# Mutating a minibinder against a HIT family protein

The target is a HIT family protein from Candidatus Parvarchaeota.

Target sequence: MECVFCDKKTIETEKFYEDGYYYAAYNLRPFLPGHSLVIPKRHVENLTELNKGEKEDLVSFLNRTIFIALKFAETEDYDLILQQGESAGRSVAHLHFHVIPRKETDKANKSKAEWLSEFNKNEVYGRNLTEAEMKSAVEKAEGIAKRYSSELKALS

Starting minibinder: NEKEEEFLEDISFALALFPLLILRMRKRNGDIKADIFIFVYDGDDDGDKKDRSFAVMVRVRRKKRRRR

Backbone model:
Amino acid sequence: MECVFCDKKTIETEKFYEDGYYYAAYNLRPFLPGHSLVIPKRHVENLTELNKGEKEDLVSFLNRTIFIALKFAETEDYDLILQQGESAGRSVAHLHFHVIPRKETDKANKSKAEWLSEFNKNEVYGRNLTEAEMKSAVEKAEGIAKRYSSELKALS
Amino acid sequence: NEKEEEFLEDISFALALFPLLILRMRKRNGDIKADIFIFVYDGDDDGDKKDRSFAVMVRVRRKKRRRR
Repeated sequence: MECVFCDKKTIETEKFYEDGYYYAAYNLRPFLPGHSLVIPKRHVENLTELNKGEKEDLVSFLNRTIFIALKFAETEDYDLILQQGESAGRSVAHLHFHVIPRKETDKANKSKAEWLSEFNKNEVYGRNLTEAEMKSAVEKAEGIAKRYSSELKALS
Repeated sequence: NEKEEEFLEDISFALALFPLLILRMRKRNGDIKADIFIFVYDGDDDGDKKDRSFAVMVRVRRKKRRRR
């Protein structure tokens, strides 16, 4: 498989939540704790390629993934990042959204451009989680999704 | 050209999507503060065409409620 977000082994390893159109994965190189990805199951590269069902489901799935990520990181604040095109820092040509929980102890006083620059550096030079660390993170996120299943259904 | 039209369509869709997300969150979660930041990047010049890229960052903070 040419695309890492289409690779079945990678998906089985990193996914913690899904519906008919999308899955949520824990990032292999998290910028901050809880850094998650929302990824369409179909290989599409750009927003306008989403079909009607995917467009109608996107906001709901984003909200459910955000809920899980915020419980994971024990915070209420987050950044949502979409990059399109290589010059924007996107390294995988498969549409994906970054959900990054935020705490007061992170680098909150940087300018928005400085923050995005640090984020991009981490996507290239950041430390990969070990298999054990990824398994632990995914199990924690799956546990949250199971624990809060009623609330997640209400976020539709 | 075709690449420029695709770029404009993608960024236009993004600009419609994120305010909708924020509105929906305000209706469900009460008071939040949200900011949208857009960054546009020029790509390499390729003949008569220019590939452009963008990033959108939405920063959402929940306002703390006062006691009682």

All structures and binding effects described here were computed, and none is an experimental finding.

## 1. Mutant F13V, L21Q, D42N, F54L

Predicted binding after F13V, L21Q, D42N and F54L remained comparable, so the starting design stayed the running best. In the binder's helix, V13 still touched target L47 but no longer reached K55, while Q21 kept its contact with target V59 and added hydrogen bonds to N63 and Y78. On the binder's second strand, L54 lost side-chain contact with target Q84 but held the backbone hydrogen bond. Gains and losses may have cancelled.

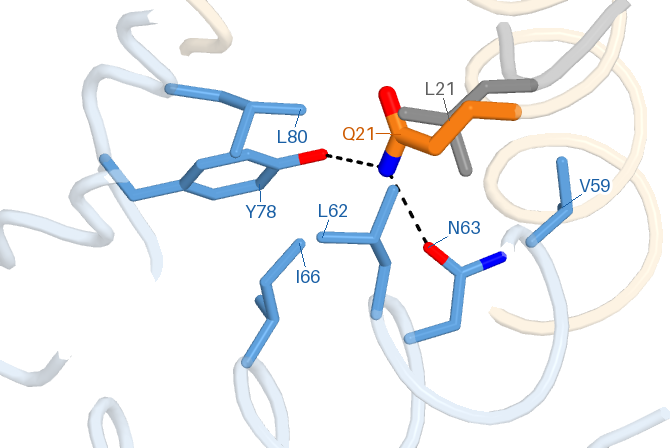
L21Q near target V59, N63 and Y78, with the old side chain gray, the new one orange and target residues blue. These views use one predicted model apiece and draw its polar contacts as dashes; a bond that most other predictions lack is treated as absent in the text.

## 2. Mutant R24L, M57A, R59V

Predicted affinity following R24L, M57A and R59V turned out lower. Binder M57 had lain against target D79, I81, K112 and W115, a surface that alanine was too short to cover. L24 lost the hydrogen bond to target S156, and V59 lost the salt bridge to target D79, although binder R61 took that over. The gap left at 57 was a plausible cause, though it was not tested separately.

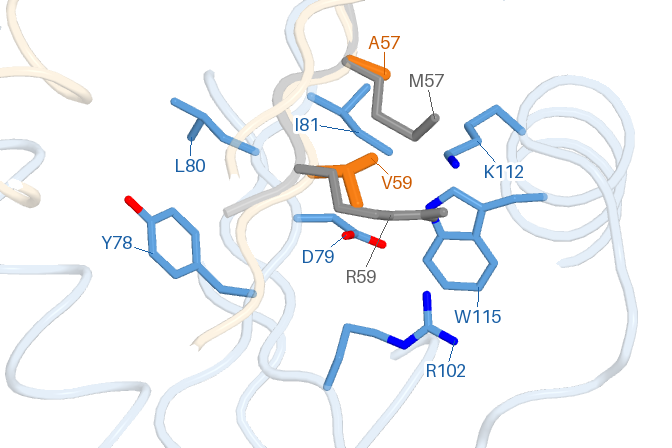
M57A and R59V near target D79, I81, K112 and W115.

## 3. Mutant F13R, F37A, V56Y, R59W

Carrying F13R, F37A, V56Y and R59W, the binder was predicted to be far weaker than the running best. No reliable complex emerged, leaving only the old contacts to reason from. The mutations put a charge beside hydrophobic target L47, removed a ring from K112, added bulk where the binder's backbone paired with L82, and gave up the salt bridge to D79.

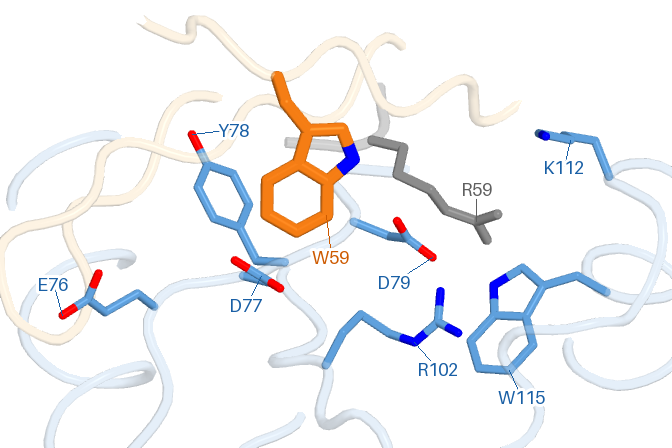
R59W near target D79, R102 and W115, laid onto the earlier design's pose.

## 4. Mutant M25V, F54S, V56Y, V58Y

Together, M25V, F54S, V56Y and V58Y severely compromised predicted affinity, and the binder could not be placed with confidence. Binder M25 had rested on target Y78, while positions 54, 56 and 58 had paired with the target's strand at Q84, L82 and L80. Alternate strand residues point the same way, so the tyrosines may have crowded a single face.

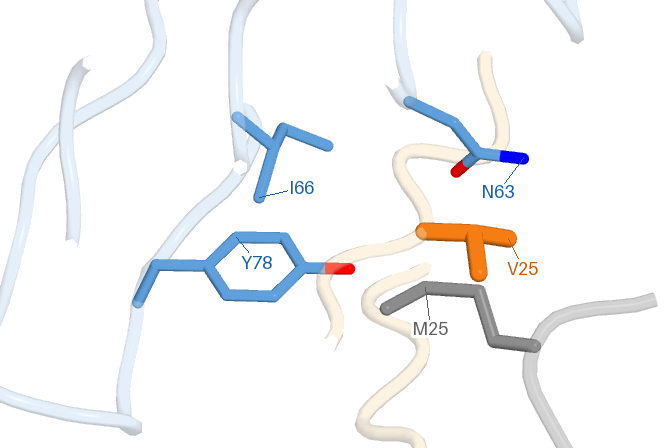
M25V near target N63, I66 and Y78, laid onto the earlier design's pose.

## 5. Mutant A55T, V58L, R59S

The A55T, V58L, R59S mutant was compared with the running best. Its predicted binding was equivalent, and it was not kept. Binder T55 extended to target L116, and L58 added side-chain contact with target L80. S59 exchanged the salt bridge for hydrogen bonds to target D79 and K112, while binder R61 again paired with D79. Arginine at 59 thus appeared replaceable.

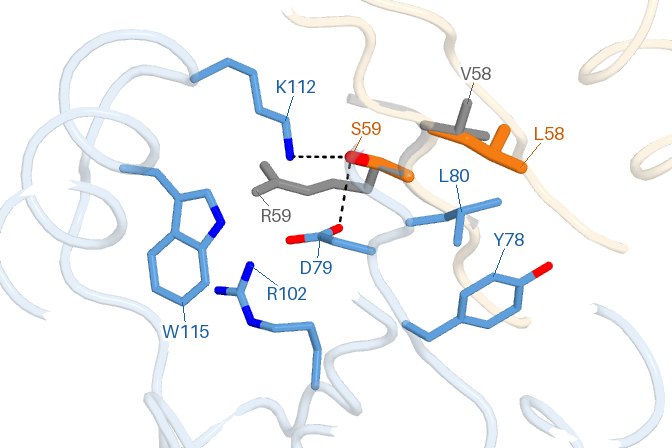
R59S and V58L near target D79, L80 and K112.

## 6. Mutant D10N, L20K, M25Q

With D10N, L20K and M25Q, the binder was expected to bind more tightly, and this mutant became the running best. N10 stayed hydrogen-bonded to target T48, trading a bond to Q84 for one to the L47 backbone. Unlike aspartate, an amide can donate as well as accept hydrogen bonds, which may suit this site. Q25 replaced methionine's nonpolar contact with hydrogen bonds to target N63 and Y78, while K20 only grazed target V59. The amides were the likelier contributors, though neither was isolated.

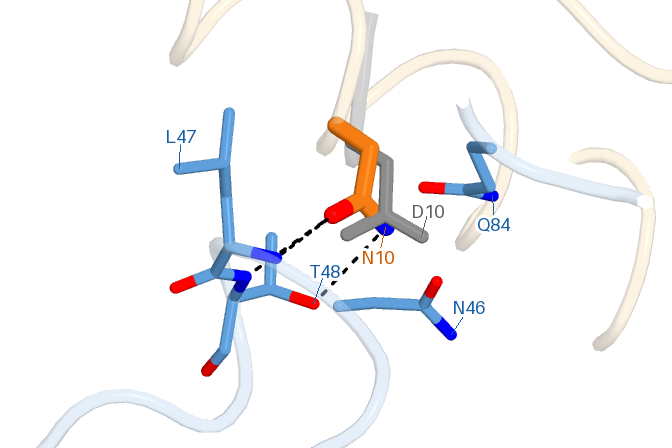
D10N near target L47, T48 and Q84.

## 7. Mutant E6I, F13W, K20R, F54K

Predicted binding after E6I, F13W, K20R and F54K deteriorated sharply, with no dependable model of the complex. Removing binder E6 from beside target E49 should have eased repulsion, and K20R was conservative. More plausibly, tryptophan was too large beside target L47 and K55, or lysine placed an unwelcome charge near target L82 and Q84.

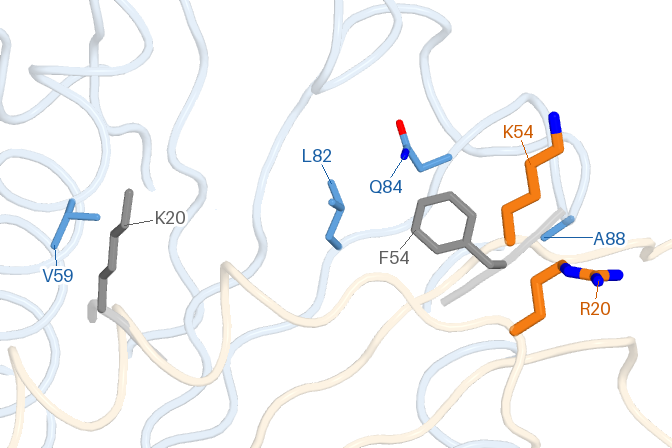
F54K and K20R near target V59, L82 and Q84.

## 8. Mutant F13L, R28E, M57I

Predicted affinity following F13L, R28E and M57I was essentially unchanged, and the running best stood. Binder L13 kept target L47 and touched T48 instead of K55. E28 stayed against target L155 and hydrogen-bonded to N63. I57 shifted from target I81, K112 and W115 to D79 and L116, suggesting that another sizeable hydrophobic residue could stand in for methionine.

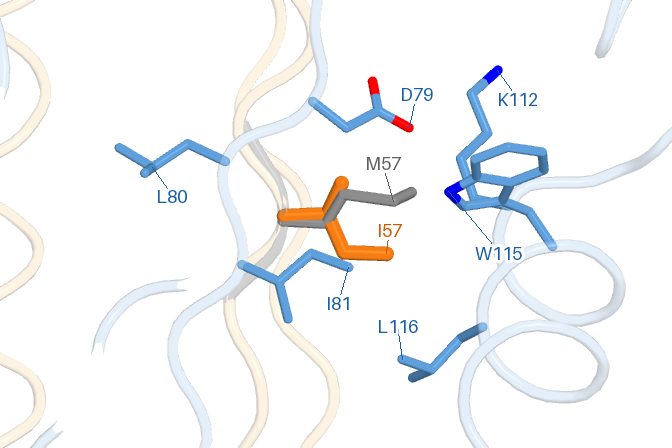
M57I near target D79, I81, K112, W115 and L116.

## 9. Mutant F37Y, A55T, V56A, V58L

Carrying F37Y, A55T, V56A and V58L, the binder was predicted to be stronger, and it became the running best. Y37 kept a ring against target K112, and T55 reached target Q83 and L116, which alanine had only brushed. A56 preserved the backbone bond to target L82, while L58 added side-chain contact with L80.

A55T and V58L had brought no net gain in mutant 5, so the difference could lie in F37Y, V56A, the retained R59 or the mutations inherited from mutant 6. One possibility was that shrinking 56 made room for the larger 58.

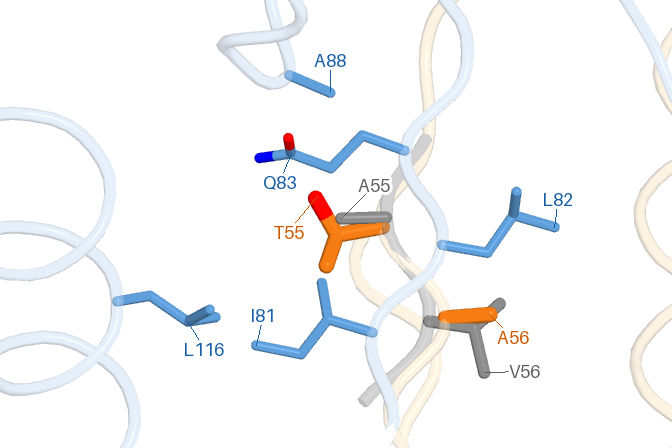
A55T and V56A near target L82, Q83 and L116.

## 10. Mutant L21E, R24I, F39I, R59K

The L21E, R24I, F39I and R59K mutations greatly reduced predicted affinity. Binder E21 lost leucine's contacts with target V59, N63 and I66, I24 let go of V59, S60 and S156, and I39 scarcely reached L116. K59 kept the salt bridge to target D79, but the binder shifted and its N10 lost the hydrogen bonds to L47 and T48. Since neutral glutamine had been tolerated at 21, a charge on this largely hydrophobic patch was a reasonable suspect.

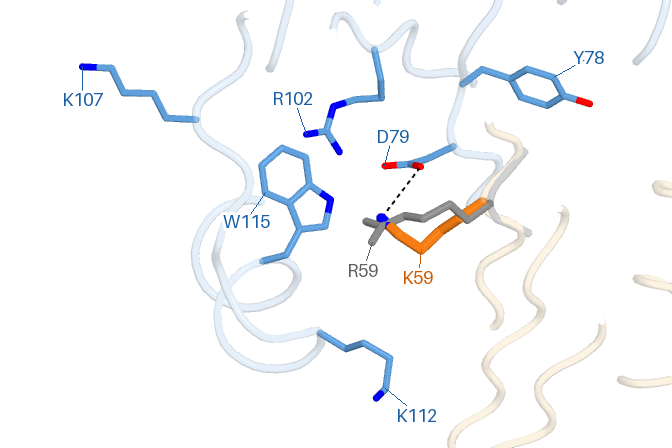
R59K near target D79, R102 and K112.

## 11. Mutant E9T, F13L, R24H, Y37R

The E9T, F13L, R24H, Y37R mutant was judged equivalent to the running best in predicted binding and was set aside. Binder T9 and L13 both touched target T48. H24 retained target V59 but lost the hydrogen bonds to S60 and S156. R37 brought a like charge near target K112, perhaps offset by a new salt bridge from binder D35 to that lysine.

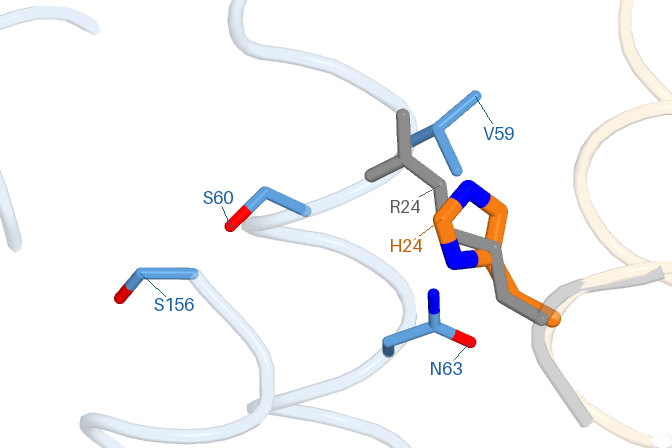
R24H near target V59, S60 and S156.

## 12. Mutant F13L, F18Y, R24K, R62K

With F13L, F18Y, R24K and R62K, the binder was expected to bind about as tightly as the running best, which stayed. Conservative chemistry probably explained this. Binder L13 still met target L47, and Y18 touched F97 as well as L80. K24 kept target V59 and S156 while losing S60, and K62 preserved the salt bridge to target E76.

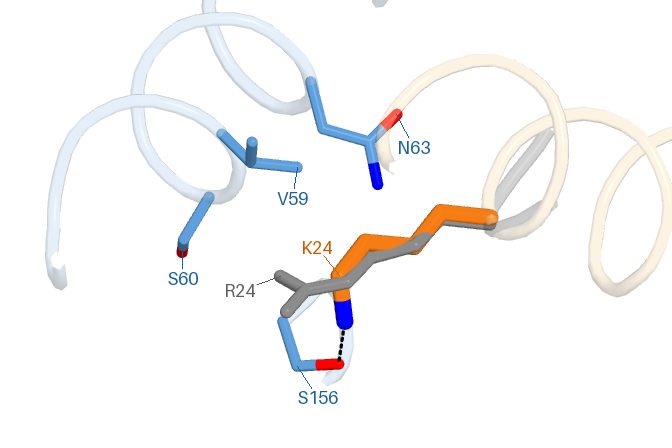
R24K near target V59, S60 and S156.

## 13. Mutant A14V, R28E, R62K

Predicted binding after A14V, R28E and R62K remained comparable, and nothing was carried forward. Binder V14, like alanine, sat just at the reach of target L47 and L82. E28 kept target L155 but lost F67 and the salt bridge to E151. K62 still touched target E76, this time without a salt bridge. Neither ion pair seemed essential.

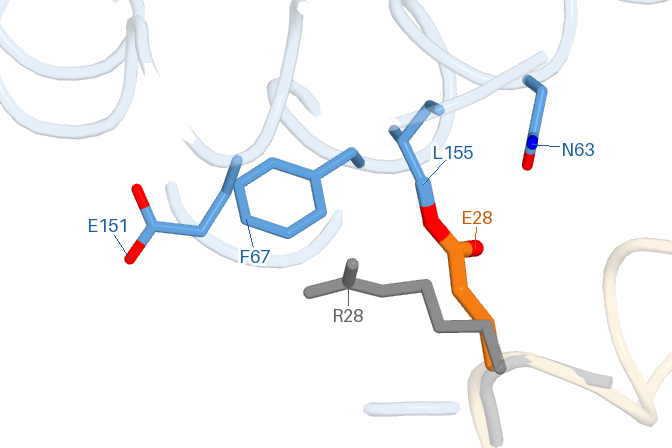
R28E near target F67, E151 and L155.

## 14. Mutant R24L, R28E, R62K

Predicted affinity following R24L, R28E and R62K also turned out about unchanged, leaving the running best in place. Binder L24 gave up arginine's hydrogen bonds but lay against target V59, N63 and S156. E28 hydrogen-bonded to target N63, and K62 paired with E76. Tolerance of R24L here pointed further toward the strand mutations as the problem in mutant 2, although the background differed.

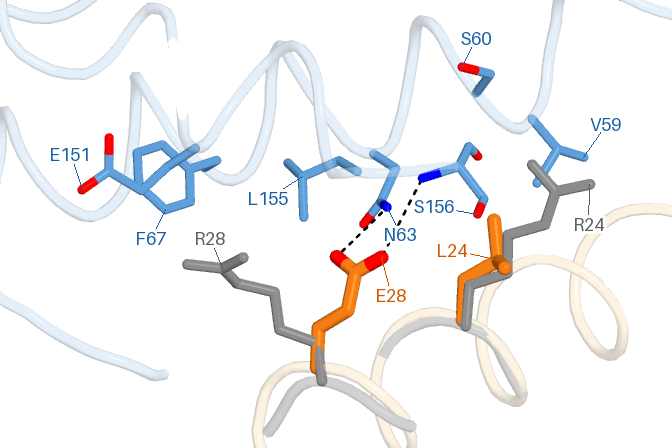
R24L and R28E near target V59, N63, L155 and S156.

## 15. Mutant E6P, N10F, R28Q, T55D

Carrying E6P, N10F, R28Q and T55D, the binder was predicted to be much weaker, and its placement was uncertain. Phenylalanine could not reproduce N10's hydrogen bonds to target L47 and T48, proline may have disturbed the binder's helix, and D55 introduced a charge beside target L116. R28Q seemed least suspect, since even glutamate had been tolerated there.

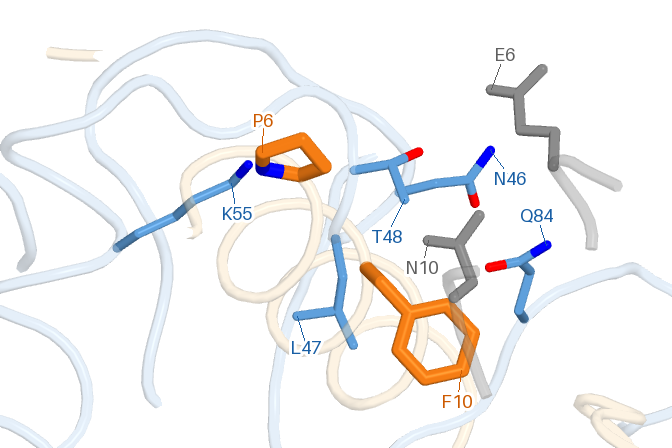
N10F and E6P near target L47, T48 and Q84, laid onto the earlier design's pose.

## 16. Mutant F13L, L21H, Y37H, L58F

Together, F13L, L21H, Y37H and L58F compromised predicted affinity. Binder L13 behaved as before, H37 still met target K112, and F58 still met L80. H21 exchanged contact with target V59 and I66 for hydrogen bonds to N63 and Y78. Nearby, binder L17 lost target V59 and binder F18 lost L80. The new rings at 21 and 58 may have disturbed the fit of the helix.

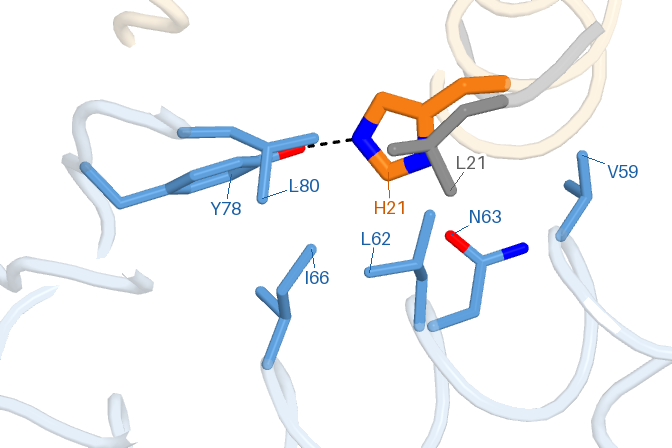
L21H near target V59, N63, I66 and Y78.

## 17. Mutant K20Q, S53G, R61Q, R67V

The K20Q, S53G, R61Q, R67V mutant was judged far worse than the running best in predicted binding and gave no trustworthy complex. Binder S53 had hydrogen-bonded to the backbone of target Q84 and S87, and glycine would remove its hydroxyl and loosen the strand. Binder K20 had touched target V59 and R61 had touched D77, while R67 made no lasting contact. S53G was a plausible but unproven cause.

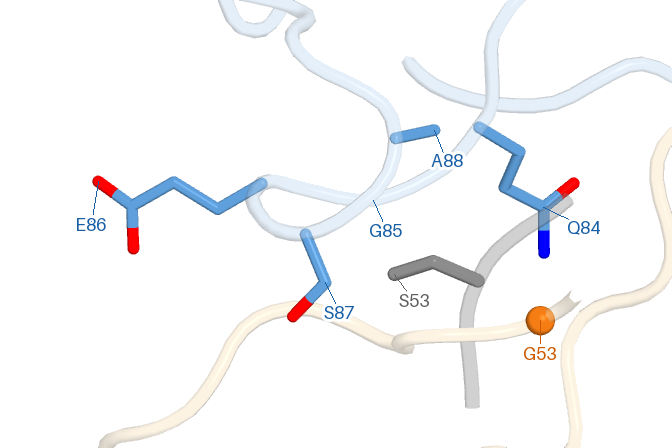
S53G near target Q84, G85, S87 and A88, laid onto the earlier design's pose.

## 18. Mutant Q25F, F54A, L58Y, R59I

With Q25F, F54A, L58Y and R59I, the binder was expected to bind far less tightly, and no convincing arrangement was found. F25 could not make glutamine's hydrogen bond to target N63, A54 removed the ring against L82 and Q84, and I59 could not pair with D79. Y58 added bulk beside target L80. Every mutant with an aromatic residue at 58 fared worse, though always alongside other mutations.

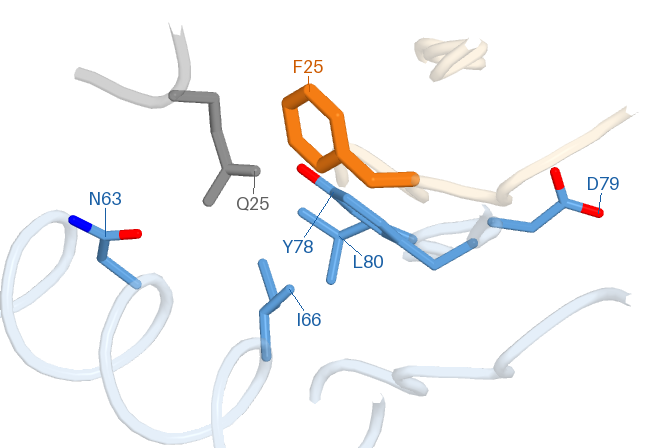
Q25F near target N63, I66 and Y78, laid onto the earlier design's pose.

## The resulting design

The overall best was mutant 9, with far better predicted binding than the start. It carried D10N, L20K and M25Q from mutant 6, plus F37Y, A55T, V56A and V58L.

Final sequence: NEKEEEFLENISFALALFPKLILRQRKRNGDIKADIYIFVYDGDDDGDKKDRSFTAMLRVRRKKRRRR

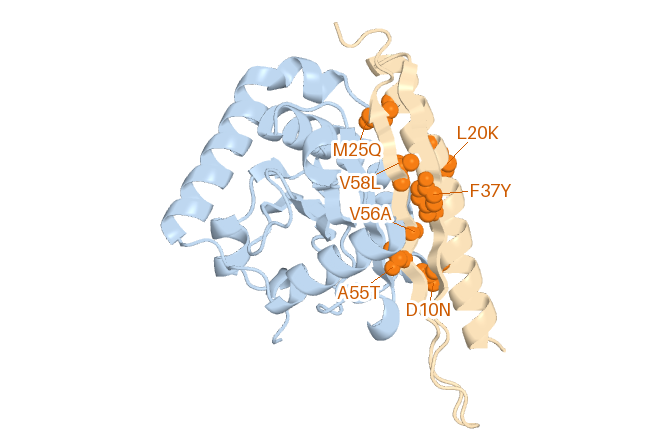
The whole final complex, with the target pale blue, the binder pale orange and side chains that differ from the start as orange spheres.

## What this target wants

The predictions favor a binder strand whose positions 54, 56, 58 and 60 pair through the backbone with target Q84, L82, L80 and Y78. Along that strand they favor serine at 53, phenylalanine or leucine at 54, threonine at 55, a small residue at 56, methionine or isoleucine at 57, and leucine at 58. Rings at binder 37, 39 and 41 cover target K112, L116 and S87 with A88, respectively.

On the binder's helix, they favor amides at 10, facing target L47 and T48, and at 25, facing N63 and Y78. Between these, hydrophobic residues at 13, 17, 18 and 21 cover target L47, L58, V59, I66, L80 and F97. Binder positions 24, 28 and 62 tolerated substitution, as did 59 when serine kept a polar link to target D79.

Most of these preferences are inferred from grouped mutations. With that caution, the predictions argue against aromatic residues at binder 10, 56 or 58, arginine or tryptophan at 13, a charge at 21, 54 or 55, and stripping back the side chains at 53, 54 or 57.